# Side chains at the interface of a minibinder and a DUF3299 protein

The target is a DUF3299 domain-containing protein from Rhodobacterales.

Target sequence: MSVGKLALATAGVAAATTLSAAEPDAWSLLKEIEITEHVTETEYEVRKSYPPALAEGREIEIEITGYATPALPGEMIQDLLMVSDMGLCPFCGSLEHGATLAVSLAEPIPVIDDQTRLTLRGTLSPVTDPETWQSVVLKNAQIIRN

Starting minibinder sequence: SKTLVRMAHETKQFAKEAKKQIDRIEENIEEVKNGENVDMAVEIILKSLDYFEFKAGFFIEKMKELIKELLQ

Predicted complex (target, then binder):
Amino acid sequence: MSVGKLALATAGVAAATTLSAAEPDAWSLLKEIEITEHVTETEYEVRKSYPPALAEGREIEIEITGYATPALPGEMIQDLLMVSDMGLCPFCGSLEHGATLAVSLAEPIPVIDDQTRLTLRGTLSPVTDPETWQSVVLKNAQIIRN
Amino acid sequence: SKTLVRMAHETKQFAKEAKKQIDRIEENIEEVKNGENVDMAVEIILKSLDYFEFKAGFFIEKMKELIKELLQ
């Protein structure tokens, strides 16, 4: 099984490096996160189970390409919602698990159009808050290609 | 009931999102009052209202579904 998409590993290729290039793409890594809703008569909790690259609070540097929309309107923006496919709803997080990614940019940028295609580099970090379906955030992200 | 717990969760999440849009609107109303970047501030207010409407629509439909479950 491959872990993530920025680096890859394949079956039968002994000792092949996969850390930086072994994963098919970052979106495949995000799809490996399991999210379950646990509801009782008194409590609401969202539990996340992470692949090894993100387990136990681990963070990983990734590059990811997708379609970015400002998370809040403004002249300058620092928070984006990325989707893997232009037809996906950036604000429908729990419905689009594994295909959406919240992004916090290292520095604010001038506003961009909705669904602008970007390649970002940043630190992928688990979000274990039991009140949210959000499972990860890309922190300190920088635009490396438009 | 589990339905009531889900309804409370949806309401809390919507309240957090609504506050983000309301705060953004208030910030831009102050810019309009000060006469700076009025055209941009109005555009931001209008877009914030669009985001709010979108989020409110999802919230309303989800709550209606949960109320139906509660009445069964």
């Amino acid at each position: 099984m491959s872990v993530g998409k920025l680096a890859l590993a394949t079956a039968g290729v002994a000792a092949a490096t996969t850390l930086s290039a072994a994963e098919p793409d970052a979106w495949s890594l995000l799809k490996e996160i399991e999210i379950t809703e646990h509801v009782t008569e008194t409590e609401y909790e969202v539990r996340k189970s992470y692949p090894p690259a993100l387990a136990e609070g681990r963070e990983i540097e990734i590059e990811i390409t997708g379609y970015a929309t400002p998370a809040l309107p403004g002249e300058m923006i620092q928070d984006l919602l990325m989707v893997s496919d232009m037809g996906l709803c950036p604000f429908c997080g729990s419905l689009e698990h594994g295909a959406t990614l919240a992004v916090s940019l290292a520095e604010p940028i001038p506003v961009i159009d909705d669904q602008t295609r970007l390649t970002l580099r940043g630190t992928l970090s688990p979000v274990t808050d039991p009140e949210t379906w959000q499972s990860v955030v890309l922190k300190n992200a920088q635009i490396i290609r438009n | 009931s589990k339905t009531l717990v889900r309804m409370a969760h949806e309401t809390k999440q919507f309240a957090k999102e609504a506050k983000k849009q309301i705060d953004r609107i208030e910030e831009n109303i102050e810019e309009v009052k000060n006469g700076e970047n009025v055209d941009m501030a109005v555009e931001i207010i209008l877009k914030s209202l669009d985001y709010f409407e979108f989020k409110a629509g999802f919230f309303i439909e989800k709550m209606k579904e949960l109320i139906k479950e509660l009445l069964q």

Every structure and effect on binding here is a computed estimate, presumably reasonable but never measured.

## Helix 1 and the target's acidic residues

The first candidate carries K2D, replacing a binder lysine that rests against target V39. This variant is predicted to associate far less readily than the parent sequence, meaning the best design so far. No reliable bound arrangement emerges. A plausible cause is the new negative charge near a target stretch that includes E37, E41 and E43.

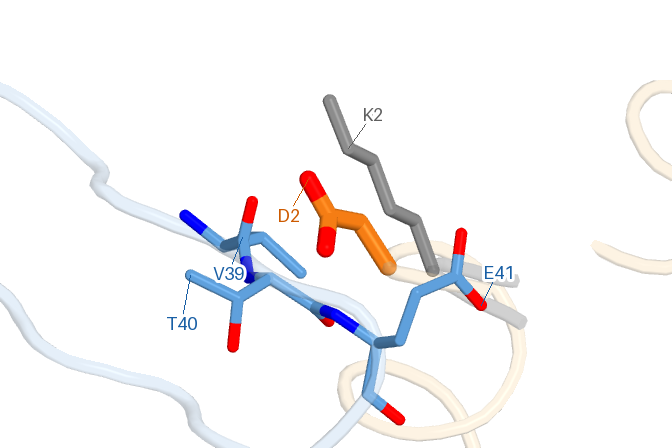
K2D overlaid on the parent's pose, with the old side chain in gray, the new one in orange and target V39, T40 and E41 in blue. In every panel, a dashed line is a polar contact in that particular model; a bond that most other predictions lack is treated as absent in the text.

Farther along the helix, K16E reverses the charge of a lysine that forms a salt bridge with target E131. Predicted binding is far worse than for the parent sequence. The binder's placement becomes uncertain, probably because an attraction to E131 has turned into a repulsion.

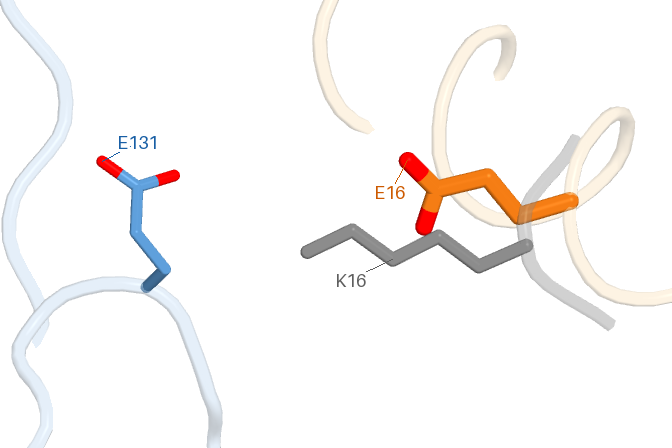
K16E beside target E131.

Binder K12 also pairs with target E131, and K12D puts a short acidic side chain in its place. Compared with the parent sequence, this produces much looser modelled binding, with no dependable pose. The remaining K16 apparently cannot make up for an acid so near E131.

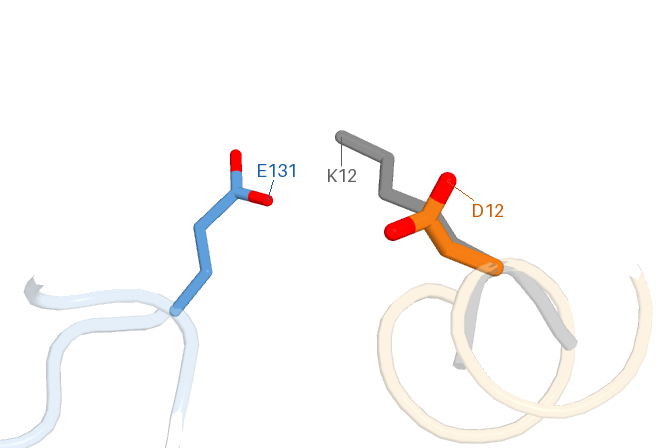
K12D overlaid on the parent's pose, with target E131.

## Around the target's L72 and P73

R24A trims a binder arginine that lies against target L72 and hydrogen bonds to the backbone of P73. The substitution is expected to leave affinity about the same. Alanine keeps no consistent contact with the target, which suggests that the arginine's interactions add little overall. The parent sequence retains R24.

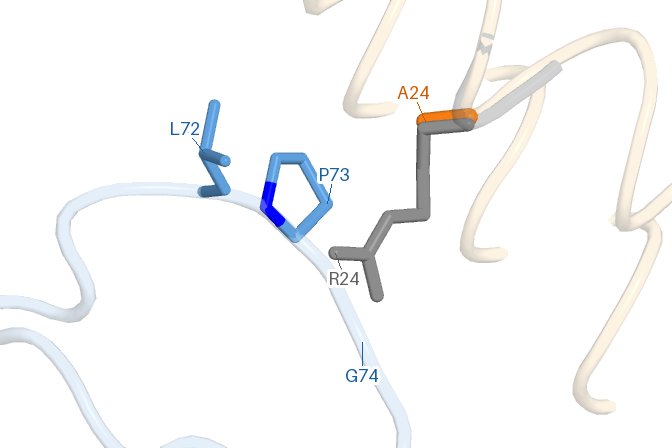
R24A with target L72, P73 and G74.

On helix 2, Y51L replaces a tyrosine that touches target L72, P73 and F91 and hydrogen bonds to the backbone of P70. The variant is predicted to associate more readily, and it becomes the parent sequence. Leucine touches only F91. Binder K47 also loses its salt bridge to target D114, and binder K55 its hydrogen bond to the F91 backbone. These losses do not explain a gain, though a smaller nonpolar side chain may fit more comfortably here.

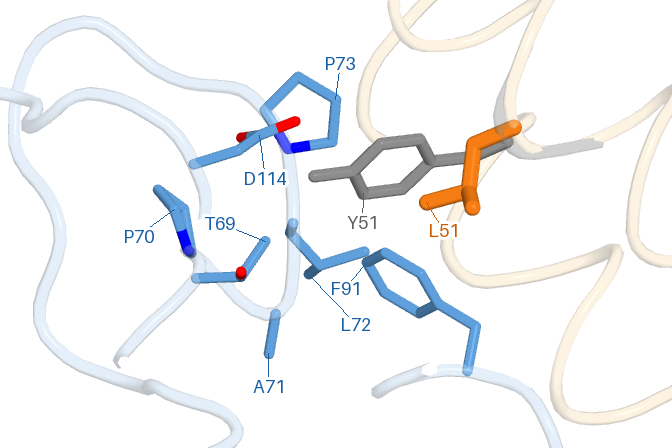
Y51L among target P70, L72, P73, F91 and D114.

## The binder's N-terminal end

K12E puts glutamate, which is longer than aspartate, in place of the lysine paired with target E131. Computed binding is far worse than for the parent sequence, and the complex has no well-defined arrangement. Since both acids fare badly here, charge looks more important than reach.

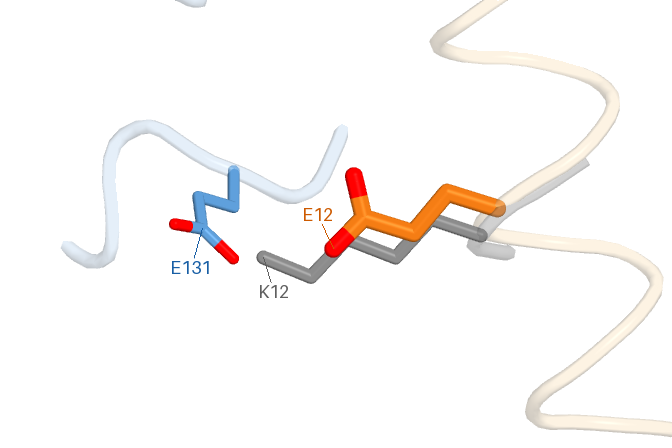
K12E beside target E131.

S1F adds an aromatic ring to the binder's first residue, whose backbone hydrogen bonds to target E41. Relative to the parent sequence, it gives looser predicted binding. The phenylalanine leans on E41 without that hydrogen bond, while binder K2 loses contact with target T40 and binder R6 with target Y44. The bulky ring may shift the start of the helix.

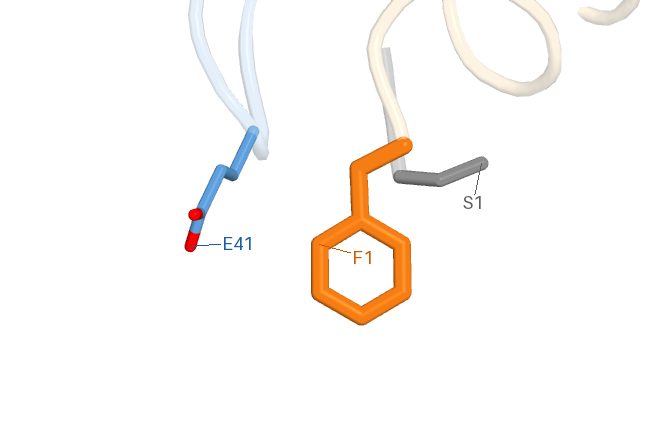
S1F beside target E41.

H9W enlarges a binder histidine that sits against target Y44. This is expected to lower affinity sharply. The binder cannot be placed with any certainty, perhaps because tryptophan's double ring needs more room than the site offers.

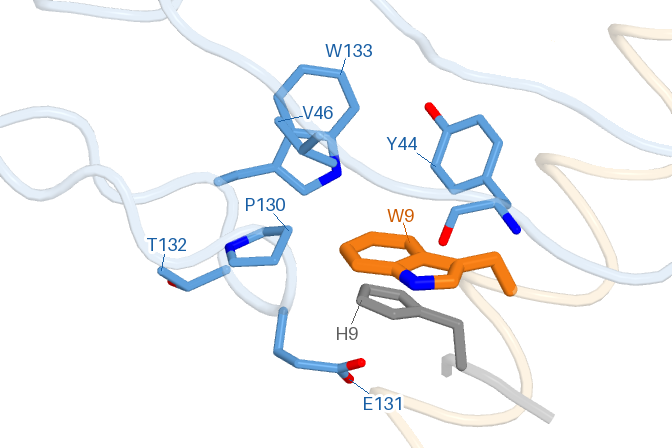
H9W with target Y44, V46 and P130 through W133.

H9V tries a small, branched side chain at the same contact with target Y44. This variant is predicted to associate far less readily than the parent sequence, again without a trustworthy pose. With both larger and smaller replacements disfavored, the site may need histidine's particular shape and polarity. In the starting design, H9 also hydrogen bonds to the backbone of target E131.

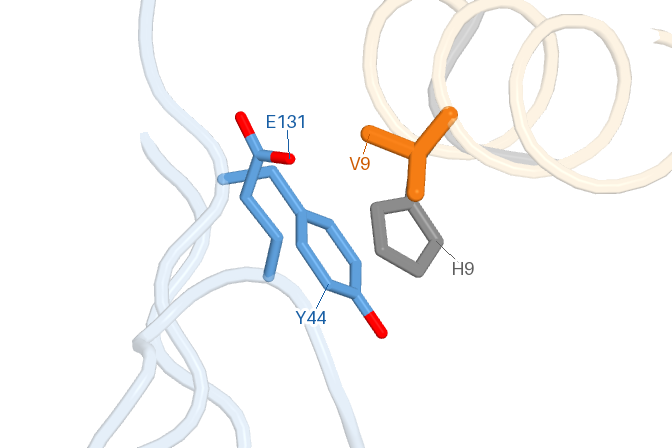
H9V overlaid on the parent's pose, with target Y44 and E131.

## Helix 2 against target F91 and E75

L51D swaps the binder leucine touching target F91 for a charged residue of similar size. Modelled binding is far worse than for the parent sequence, and no clear docking position remains. Tyrosine and leucine both offer F91 a nonpolar surface, whereas aspartate would probably have to shed water with little in return.

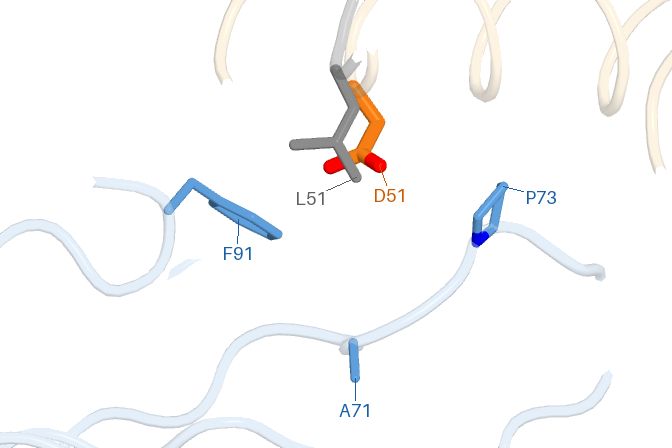
L51D with target A71, P73 and F91.

One helical turn away, F54N removes a binder ring that covers target C89, F91 and C92. It produces looser predicted binding than the parent sequence. Asparagine only grazes F91, so the cost likely comes from leaving this nonpolar patch poorly covered.

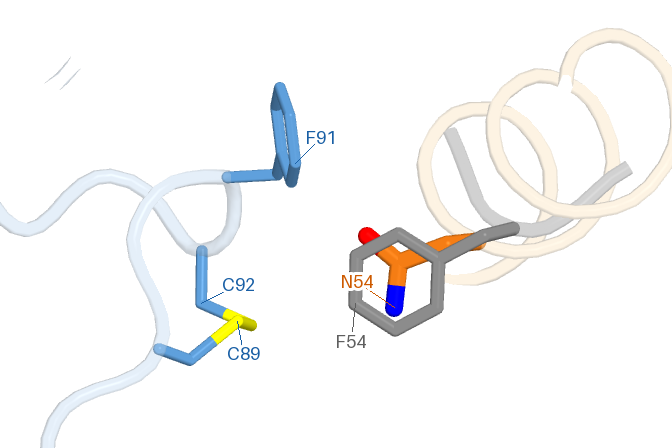
F54N facing target C89, F91 and C92.

M40Y replaces a flexible binder methionine that lies along target E75. The substitution is expected to reduce affinity greatly. There is no reliable pose from which to read contacts, but a rigid ring may be unable to follow the target loop as methionine can.

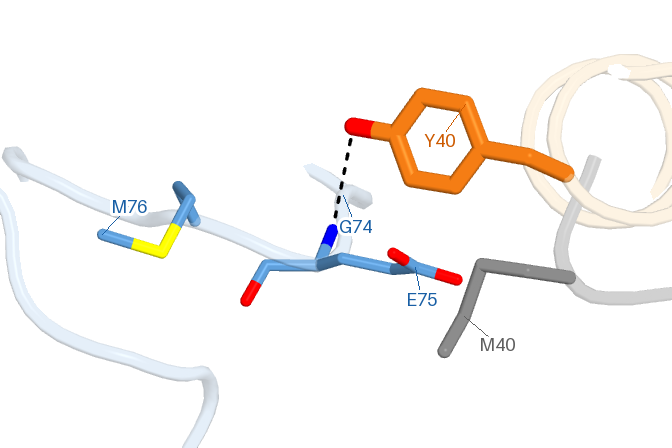
M40Y with target G74, E75 and M76.

## The glutamines of helix 1

Q13H changes a binder glutamine that only brushes target E131. The variant is predicted to associate far less readily than the parent sequence, and its position on the target is unresolved. So faint an original contact does not account for so large an effect.

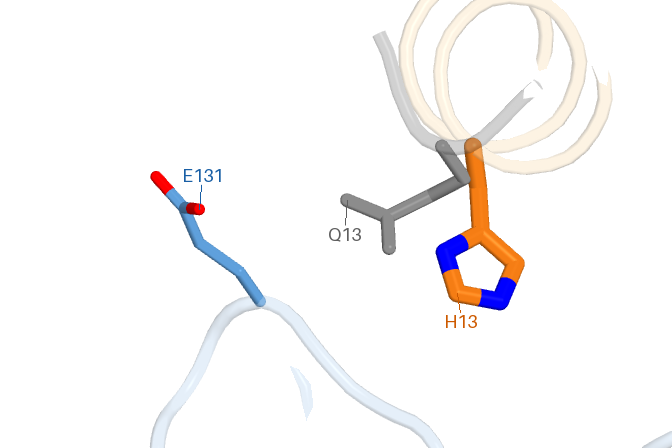
Q13H overlaid on the parent's pose, with target E131.

Q21I puts a nonpolar, branched side chain where a binder glutamine skims target L72 and P73. Predicted binding is far better, and this candidate, which also carries Y51L, becomes the parent sequence. Isoleucine makes only glancing contact with L72, so the contacts leave the gain unexplained. It might suit the nonpolar surroundings or stabilize the binder's own fold.

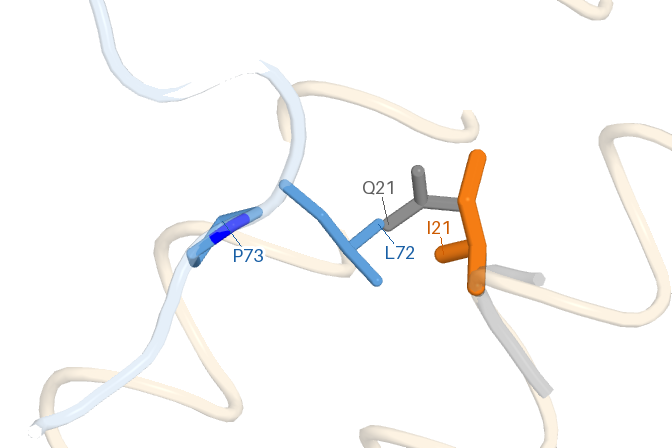
Q21I near target L72 and P73.

## Side chains across both helices

I44V shortens a binder isoleucine that meets target P73, G74 and E75. Compared with the parent sequence, it gives roughly equivalent computed binding. Valine no longer reaches E75 but still meets P73 and G74, which appears to be enough. The parent sequence keeps I44.

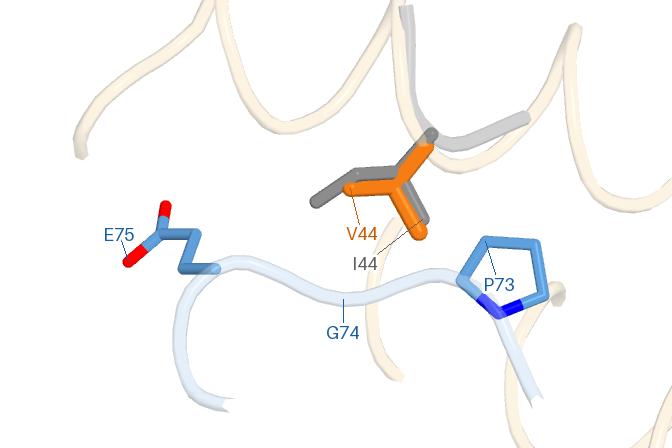
I44V against target P73, G74 and E75.

K55H replaces a binder lysine that now makes only marginal contact with target F91. It is expected to leave affinity essentially intact. Histidine's contact with F91 is just as slight, suggesting that this position contributes little, and the substitution is not carried forward.

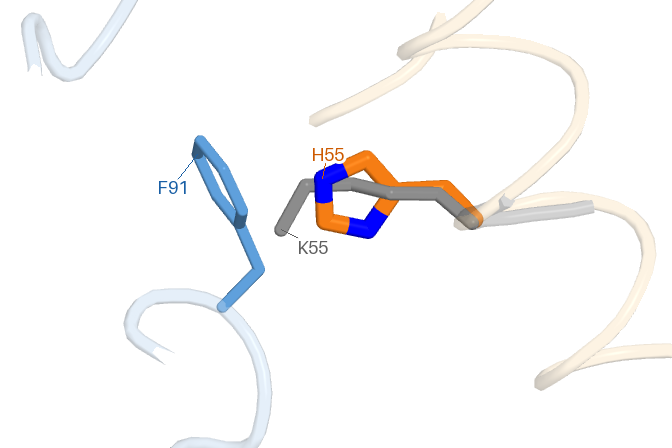
K55H near target F91.

Back on helix 1, V5E introduces an acid where valine nestles among target V39, T42, E43 and Y44. This variant is predicted to associate much less readily than the parent sequence, with no convincing bound structure. Glutamate probably both disrupts a snug nonpolar contact and repels the acidic residues nearby.

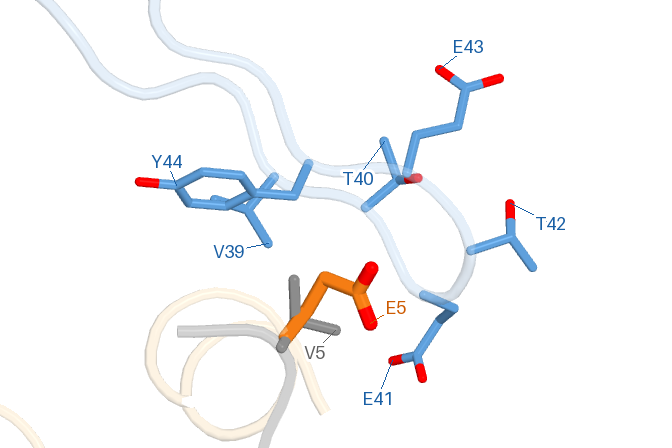
V5E with target V39 through Y44.

F54H offers a smaller, more polar ring in place of the binder phenylalanine on target C89, F91 and C92. Modelled binding is on par with that of the parent sequence, which keeps F54. Histidine loses the cysteine contacts but stays against F91 and hydrogen bonds to its backbone. That bond may offset the lost surface, a trade that asparagine does not make.

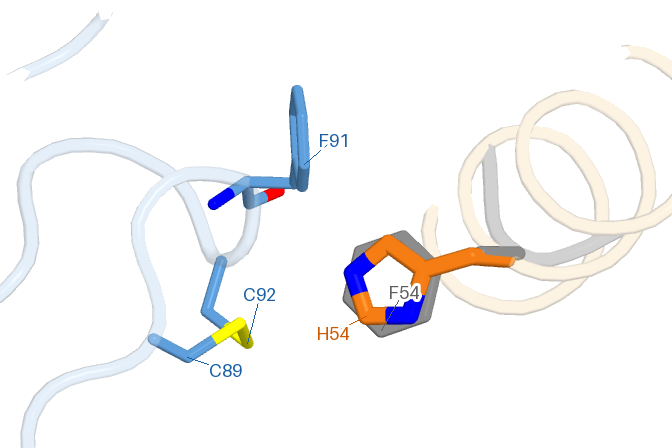
F54H facing target C89, F91 and C92.

## The whole interface

The best design of the series is Y51L+Q21I. Its interface is modelled with confidence, and its predicted binding is far better than that of the starting sequence.

Final sequence: SKTLVRMAHETKQFAKEAKKIIDRIEENIEEVKNGENVDMAVEIILKSLDLFEFKAGFFIEKMKELIKELLQ

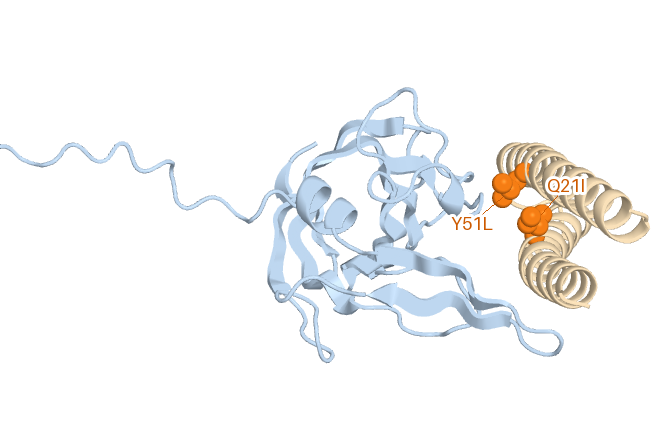
The final complex, with the target in pale blue, the binder in pale orange and the side chains of Y51L+Q21I as orange spheres.

On helix 1, the predictions favor positive charge facing the target's acidic surface. Binder K12 and K16 pair with target E131, binder R6 pairs with target E37, and binder K2 lies against target V39 and T40. Among these charges, the compact nonpolar V5 and the histidine at position 9 both meet target Y44. Glutamine is preferred to histidine at binder position 13, and isoleucine to glutamine at 21, although neither position touches the target much.

On helix 2, they favor leucine at position 51 and a ring at 54, either phenylalanine or histidine, against target F91. Isoleucine or valine at binder position 44 serves for target P73 and G74, and methionine is preferred to tyrosine at binder position 40. Binder positions 24 and 55 tolerate the replacements tried.

The predictions argue most consistently against acidic side chains at binder positions 2, 5, 12, 16 and 51. They also disfavor bulky aromatic residues at 1, 9 and 40, valine at 9 and asparagine at 54.